The target is 2-amino-4-hydroxy-6-hydroxymethyldihydropteridine diphosphokinase.

Target sequence: MFLATTVYLGLGSNLGSRLRNLSAARRRLREKGIRIRRQSRVIETEPWGITDQPRFLNQVVEGEWSGTPRQLLKAAKEVEREGGRTRTRRWGPRVIDVDILLFGDQRIAMGDLVIPHPRITARPFVVQSLEELGLKKSPRSPRLRRDFAATPKRAAR

Starting minibinder sequence: DPDERLFAYIRFQYLEDRAAFLVMIRLSAEDGDRVLARAYFRQLLEVDRDMAGERRRFERRQAAK

Predicted starting complex, target first:
């Protein structure tokens, strides 16, 4: 018996064909077994105050995952590698980032995997995208959860 | 100078990440989840270490000019 968990992944790209990079990442995530149910609009963000850096395209996807959090992290890292990310600088331009933002309602502290992802609190577009996908955030809690009282929205954006 | 602009960009992102980890540490501690708070703190140490590396890289580039 296995249960699928609703997960939220942040995708970002500021190098190369950015829209194609996001699309390829979504395809590769599906190949790894993530059933993407909805995706936010793509939002372009500027590295504020630094105009000679390429602008990021960002998107959040909502999916169903039936594996462990560790397996999801491995899949995310594989998607990044397959997208051409070869290193390792935390803050450089990159073909693709795949961040695990939320794993159901769980709090996870497993070495290099900590959920909720801290970038949720640092980046307004992440919160906006999660809200677009039907999640609400308490001002006093970093945890976000989907409201299950309504019919789930279709991913068609 | 492109190197100075890149370093400013990196420093800005570092400050964003650092602030995010500090918020998560505080919220986790307020919830009584010491395991999670400690995990965020350990990742913040890695963020600080990576920034120190970026500073050294930048300083080496400036010294070579």
């Amino acid at each position: 018996m296995f249960l699928a968990t609703t997960v939220y992944l942040g995708l970002g790209s500021n190098l190369g064909s950015r829209l194609r990079n996001l699309s390829a990442a979504r395809r590769r995530l599906r190949e790894k077994g993530i059933r993407i149910r909805r995706q936010s609009r793509v939002i372009e963000t500027e590295p504020w105050g630094i105009t000679d850096q390429p602008r990021f395209l960002n998107q959040v996807v909502e999916g169903e995952w039936s594996g462990t959090p560790r397996q999801l992290l491995k899949a995310a890292k594989e998607v990044e590698r397959e997208g051409g990310r070869t290193r390792t600088r935390r803050w450089g331009p990159r073909v693709i980032d795949v961040d695990i933002l939320l794993f159901g309602d769980q709090r996870i502290a497993m070495g290099d995997l900590v959920i909720p992802h801290p970038r949720i609190t640092a980046r307004p577009f992440v919160v906006q995208s999660l809200e677009e996908l039907g999640l609400k955030k308490s001002p006093r809690s970093p945890r976000l959860r989907r409201d299950f009282a309504a019919t789930p929205k279709r991913a068609a954006r | 100078d492109p190197d100075e602009r890149l370093f400013a960009y990196i420093r800005f992102q570092y400050l964003e990440d650092r602030a995010a980890f500090l918020v998560m540490i505080r919220l986790s501690a307020e919830d009584g989840d010491r395991v999670l708070a400690r995990a965020y703190f350990r990742q913040l140490l890695e963020v600080d270490r990576d920034m120190a590396g970026e500073r050294r890289r930048f300083e080496r580039r400036q010294a070579a000019k």

All structures and binding effects described here were predicted by computation, not measured.

## Candidate 1: position 16

The first mutation was E to Q at position 16, where the binder's glutamate formed a salt bridge with the target's R123. Relative to the starting design, it was predicted to favor complex formation, and this candidate became the reference. Q16 only grazed the target's A122 and R123, so the contacts did not explain the gain. Burying a charge has a cost, which this salt bridge may not have repaid.

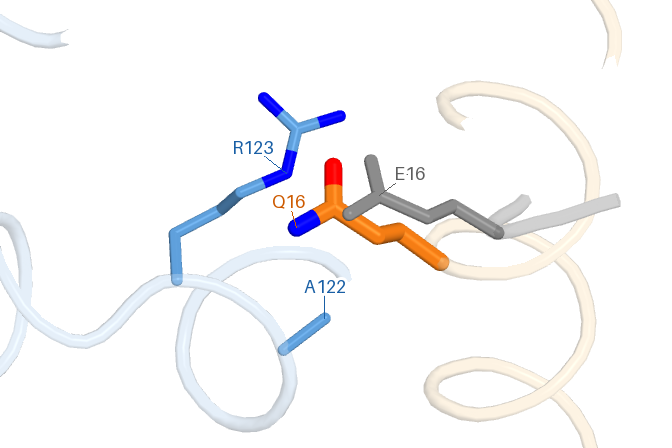
E to Q at position 16 beside the target's A122 and R123, with the old side chain gray, the new one orange and target residues blue. Here and below, any dashes link polar atoms that lie close in one sampled model; only those that persist from model to model count as bonds in the text.

## Candidate 2: position 17

D to W at position 17 replaced an aspartate that hydrogen-bonded to the target's W91 and paired with R119 and R123. The mutation undermined the modelled interaction and was dropped. W17 lay against the target's W91, H117 and R119, but a bulky ring probably suited this polar, positive spot poorly.

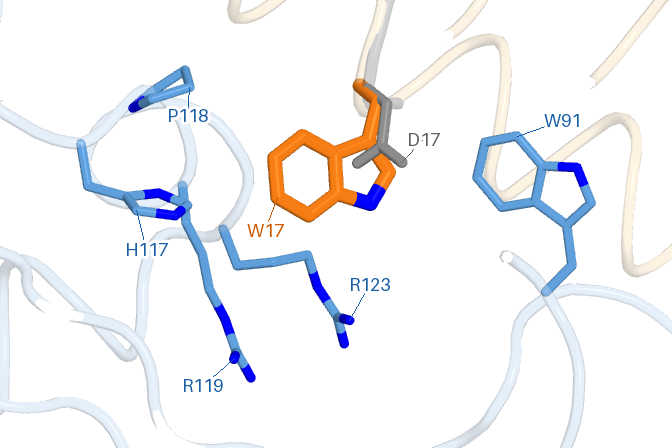
D to W at position 17, with the target's W91, H117, R119 and R123.

## Candidate 3: position 30

E to R at position 30 reversed a charge that had no stable contact with the target. The mutation was expected to make binding no different, and the reference stayed. R30 found no lasting partner either, which likely explained the indifference.

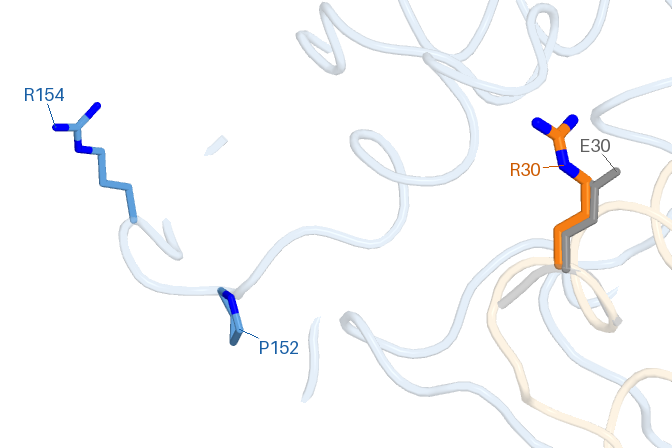
E to R at position 30, with the target's P152 and R154.

## Candidate 4: position 57

R to L at position 57 removed an arginine resting against the target's similarly charged R89. The binder's predicted hold was neither tighter nor looser, and the mutation was not kept. L57 hardly reached R89, so any relief from repulsion may have been offset by lost packing.

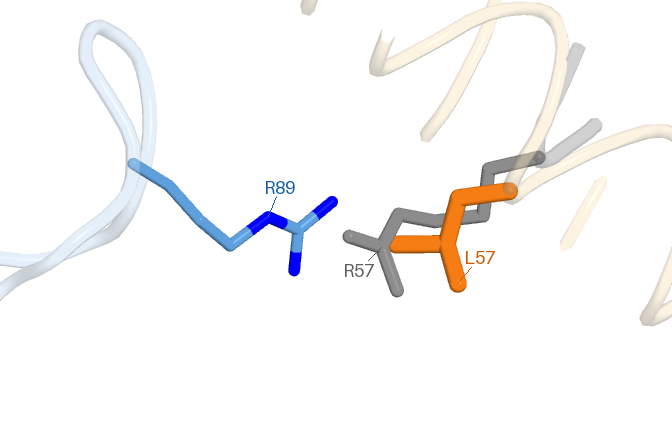
R to L at position 57, near the target's R89.

## Candidate 5: positions 9, 17 and 21

This candidate combined Y to W at position 9, D to S at position 17 and F to R at position 21. On the target, Y9 had touched P47, I50 and Q53, D17 had bonded to W91, R119 and R123, and F21 had rested on P118. The variant was predicted to bind about as well as the reference, which stayed.

W9 reached the target's F56, W91 and G92 but left I50. S17 lost the salt bridges, and R21 kept P118 while approaching the target's positive R90. Gains and losses may have cancelled.

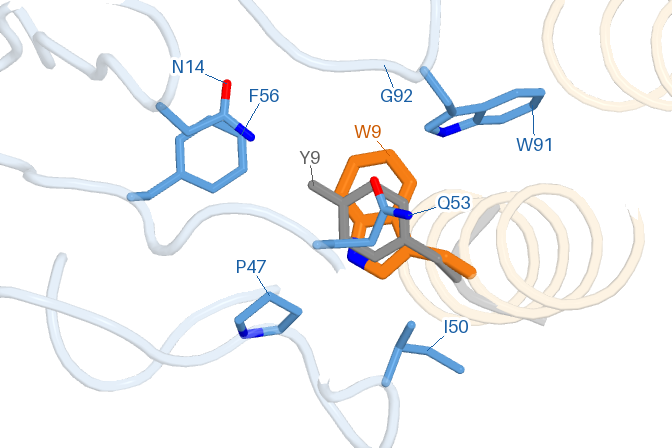
Y to W at position 9, with the target's P47, I50, Q53, F56 and W91.

## Candidate 6: positions 13, 20 and 21

The mutations were Q to M at position 13, A to G at position 20 and F to Y at position 21. The old residues touched the target's W91, A122 and P118, respectively. Together, the changes appeared to favor complex formation in the model, and all three entered the new reference.

M13 still lay against W91 and Y21 against P118, while the backbone of G20 hydrogen-bonded to the target's T121. Methionine may have suited the tryptophan ring better, and glycine may have allowed a closer approach, but no single mutation could be credited.

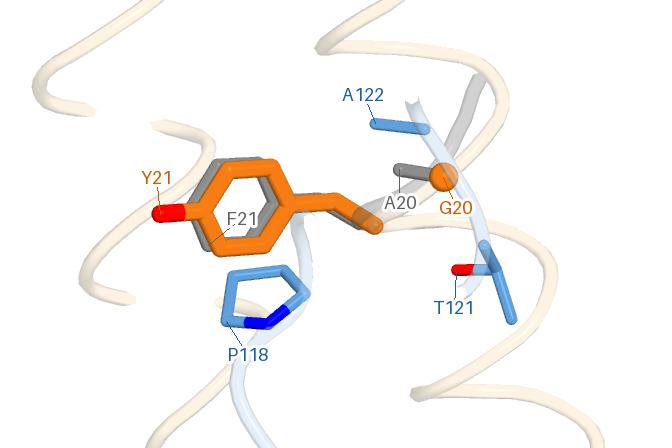
A to G at position 20 and F to Y at position 21, with the target's P118, T121 and A122.

## Candidate 7: position 54

E to F at position 54 replaced a glutamate that paired with the target's R89 and touched W91. The computed interaction was essentially undisturbed, and the reference stayed. F54 made no persistent contact, suggesting that the old salt bridge had contributed little.

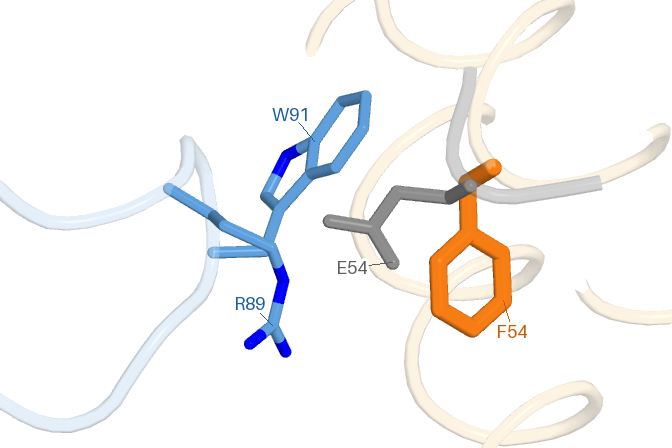
E to F at position 54, with the target's R89 and W91.

## Candidate 8: position 13

M to F at position 13 put a ring where methionine had packed against the target's W91. This was expected to weaken binding, so M13 was retained. F13 touched more of the target, adding P47, F56 and R123, and the contacts alone did not explain the loss. A rigid ring may have fitted less comfortably than a flexible chain.

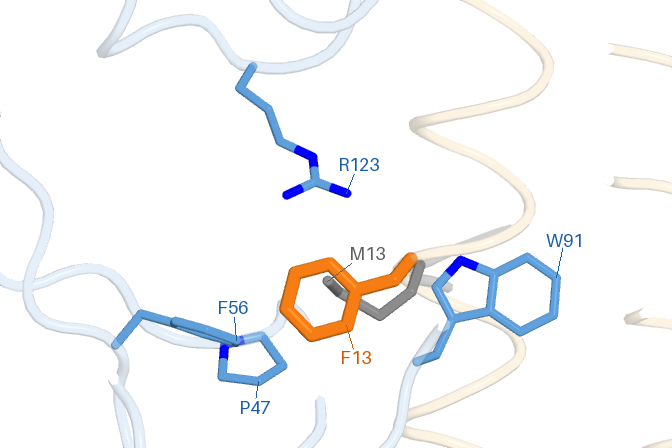
M to F at position 13, with the target's P47, F56, W91 and R123.

## Candidate 9: positions 12, 20 and 57

This candidate carried F to R at position 12, G to F at position 20 and R to E at position 57. On the target, F12 had touched P47, the G20 backbone had bonded to T121, and R57 had rested against R89. The predicted hold became much looser, and the set was discarded.

R12 and E57 had no stable partners, while F20 met the target's P118 and F148. The binder shifted, breaking the salt bridge between its R5 and the target's D52. A large ring in place of glycine could have forced that movement.

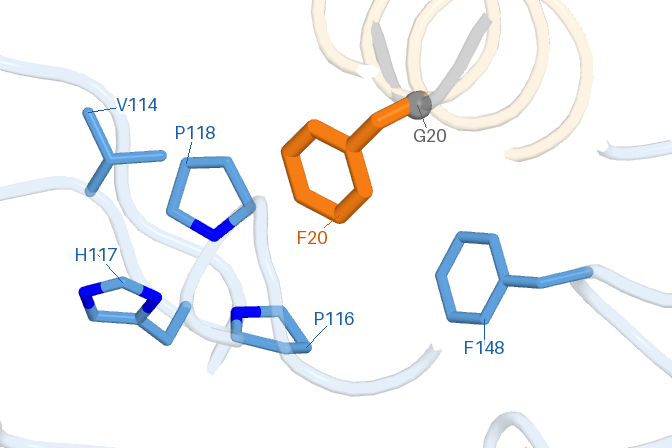
G to F at position 20, with the old binder overlaid on the new pose and the target's P116, P118 and F148 shown.

## Candidate 10: position 9

Y to I at position 9 replaced the ring lying against the target's P47, I50 and Q53. The variant was predicted to bind worse than the reference and was set aside. I9 kept those neighbors, although the binder's R5 no longer packed against the target's D52. A shorter, branched side chain probably covered this loop less well.

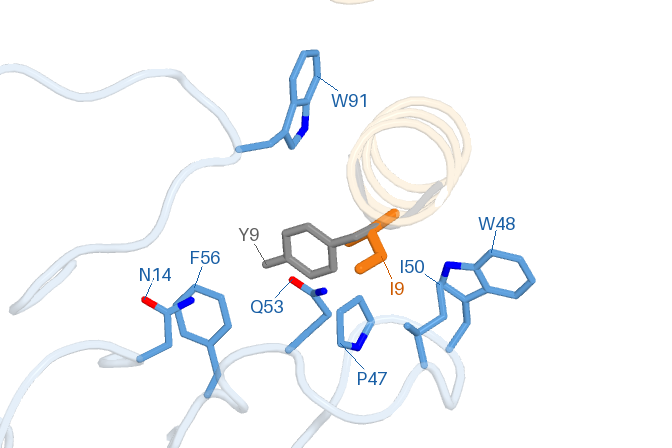
Y to I at position 9, with the target's P47, I50 and Q53.

## Candidate 11: positions 12, 16 and 57

F to R at position 12 and R to E at position 57 returned, now with Q to A at position 16. On the target, F12 had contacted P47, R57 had contacted R89, and Q16 had skimmed A122, R123 and P124. In the model, complex formation seemed unaffected, so the reference stayed.

R12 brushed the target's W48, A16 remained marginal, and E57 had no stable contact. Since the two shared mutations were tolerated here, F20 became the likeliest cause of candidate 9's loss.

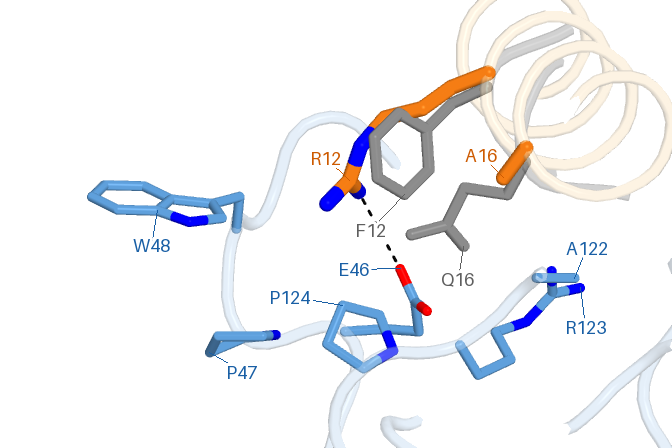
F to R at position 12 and Q to A at position 16, with the target's P47, W48, A122 and R123.

## Candidate 12: positions 9, 12 and 50

The mutations were Y to N at position 9, F to L at position 12 and D to F at position 50. Y9 and F12 had covered the target's P47 loop, while D50 had paired with the target's R90 and touched W91. The modelled interaction was severely undermined, and none was kept.

N9 made only glancing contacts, L12 moved to the target's W48, and F50 touched R90 and W91 without a salt bridge. Lost aromatic packing and lost charge pairing could both have contributed.

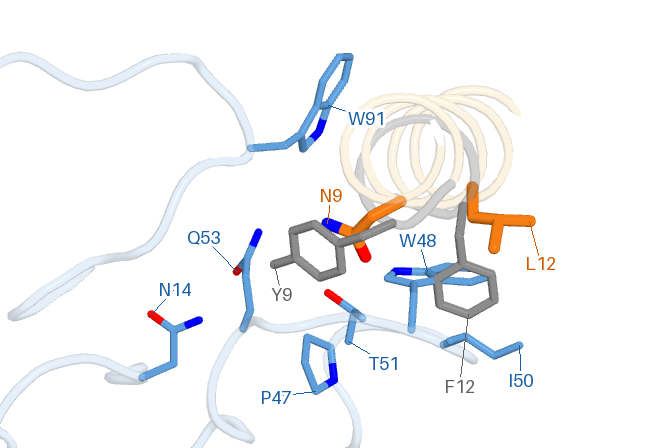
Y to N at position 9 and F to L at position 12, with the target's P47, W48, I50 and Q53.

## Candidate 13: positions 12, 16 and 47

This candidate joined F to M at position 12, Q to M at position 16 and V to S at position 47. On the target, F12 had touched P47, Q16 had grazed A122 through P124, and V47 had packed against R90 and W91. Binding was expected to be weaker, and the reference stayed.

Both methionines met the target's W48, and M16 also met R123, but S47 scarcely reached R90 or W91. Thinner nonpolar cover over W91 was a plausible cause, though it was not tested alone.

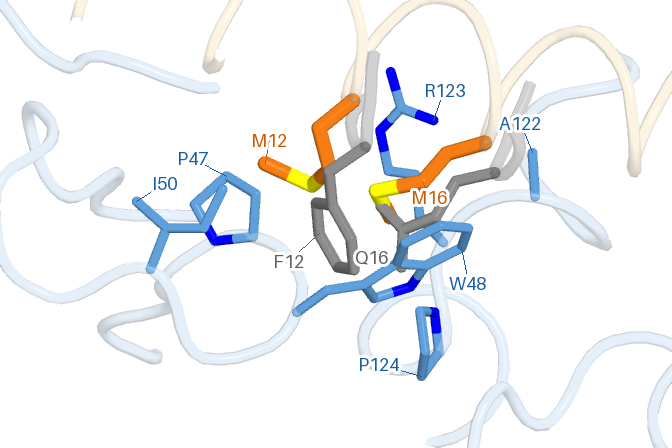
Q to M at position 16 and F to M at position 12, with the target's P47, W48 and R123.

## Candidate 14: positions 12, 36 and 54

Here the mutations were F to L at position 12, L to R at position 36 and E to K at position 54. The old residues contacted the target's P47, R107, and R89 and W91, respectively. The computed hold was far looser, and the candidate was dropped.

L12 lay against the target's W48 and I50. R36 touched the target's I108 and A109 but sat beside the positive R107, while K54 kept W91 and lost the salt bridge. Adding positive charge opposite arginines may have been costly.

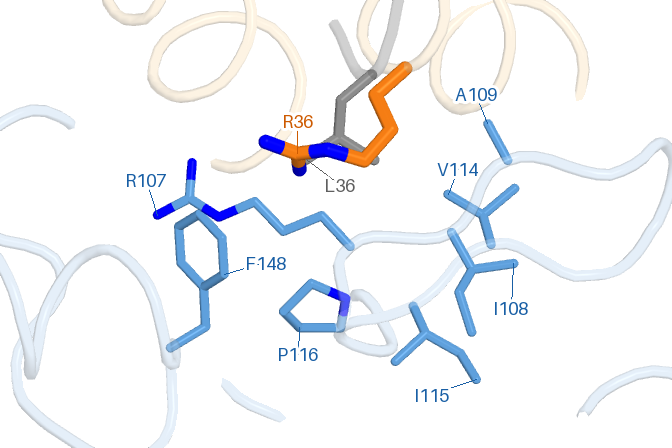
L to R at position 36, with the target's R107, I108 and A109.

## Candidate 15: position 46

E to R at position 46 reversed a charge that only just reached the target's R90. The variant was predicted to bind worse than the reference and was not kept. R46 grazed the target's G111, and the binder shifted, pulling its Y9 and F12 off the target's P47. The glutamate may have helped orient the binder through longer-range attraction.

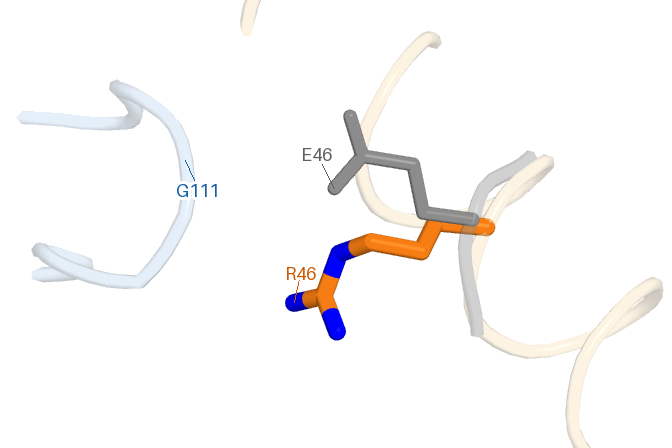
E to R at position 46 near the target's G111, with the old binder overlaid on the new pose.

## Candidate 16: positions 12, 35 and 50

This candidate combined F to Y at position 12, V to F at position 35 and D to Q at position 50. On the target, F12 had touched P47, V35 had brushed A109, and D50 had contacted W91 and paired with R90. The set was predicted to disfavor complex formation, and the reference stayed.

Y12 added the target's W48, F35 packed against A109, and Q50 kept its neighbors but lost the salt bridge. That loss may have outweighed the added packing, even though the binder's D17 now paired with R90.

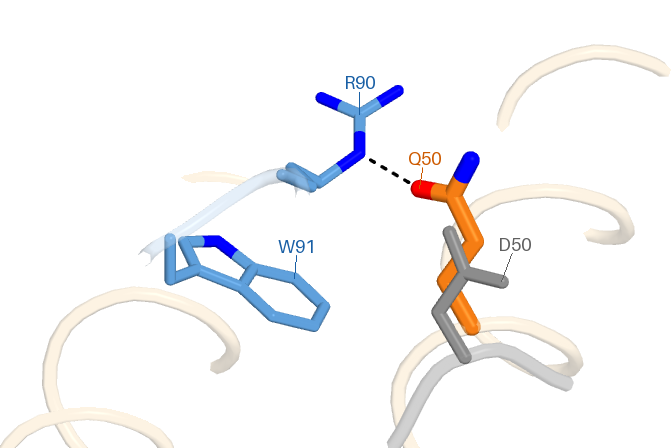
D to Q at position 50, with the target's R90 and W91.

## The final design

Candidate 6 was the best overall, with predicted binding far better than the start and a confidently modelled interface. It carried E to Q at position 16, Q to M at position 13, A to G at position 20 and F to Y at position 21.

Final sequence: DPDERLFAYIRFMYLQDRAGYLVMIRLSAEDGDRVLARAYFRQLLEVDRDMAGERRRFERRQAAK

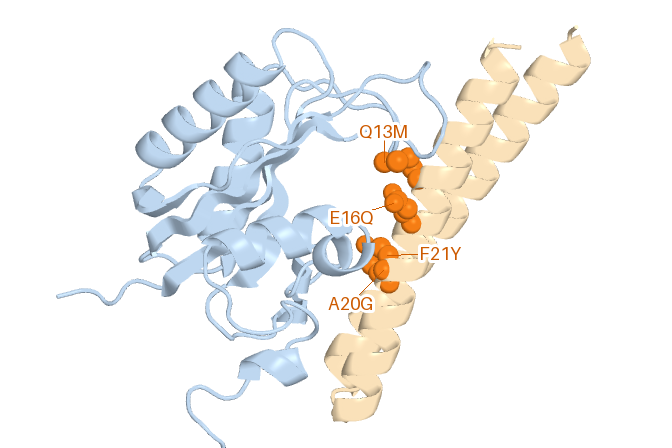
The final complex, with the target pale blue, the binder pale orange and side chains that differ from the start as orange spheres.

## What the target wants

The predictions favored enclosing the target's W91 with the binder's I10, M13, Y14, V47 and M51, with methionine preferred to phenylalanine at position 13. They favored an aromatic residue at position 9 against the target's P47 loop, and neutral glutamine over glutamate at position 16. Around the target's P118 and T121, the best design placed a small residue at position 20 beside Y21, V23 and M24. Its L36, A39 and Y40 covered the target's R107, A109 and V114, while R5 paired with the target's D52.

Opposite the target's arginines, the predictions favored keeping the binder's D17, E46 and probably D50, whereas positions 30, 54 and 57 each tolerated a substitution. They argued against bulky rings at position 17 and probably 20, and against positive charge at position 46 and possibly 36. Additional contacts alone did not reliably improve predicted binding.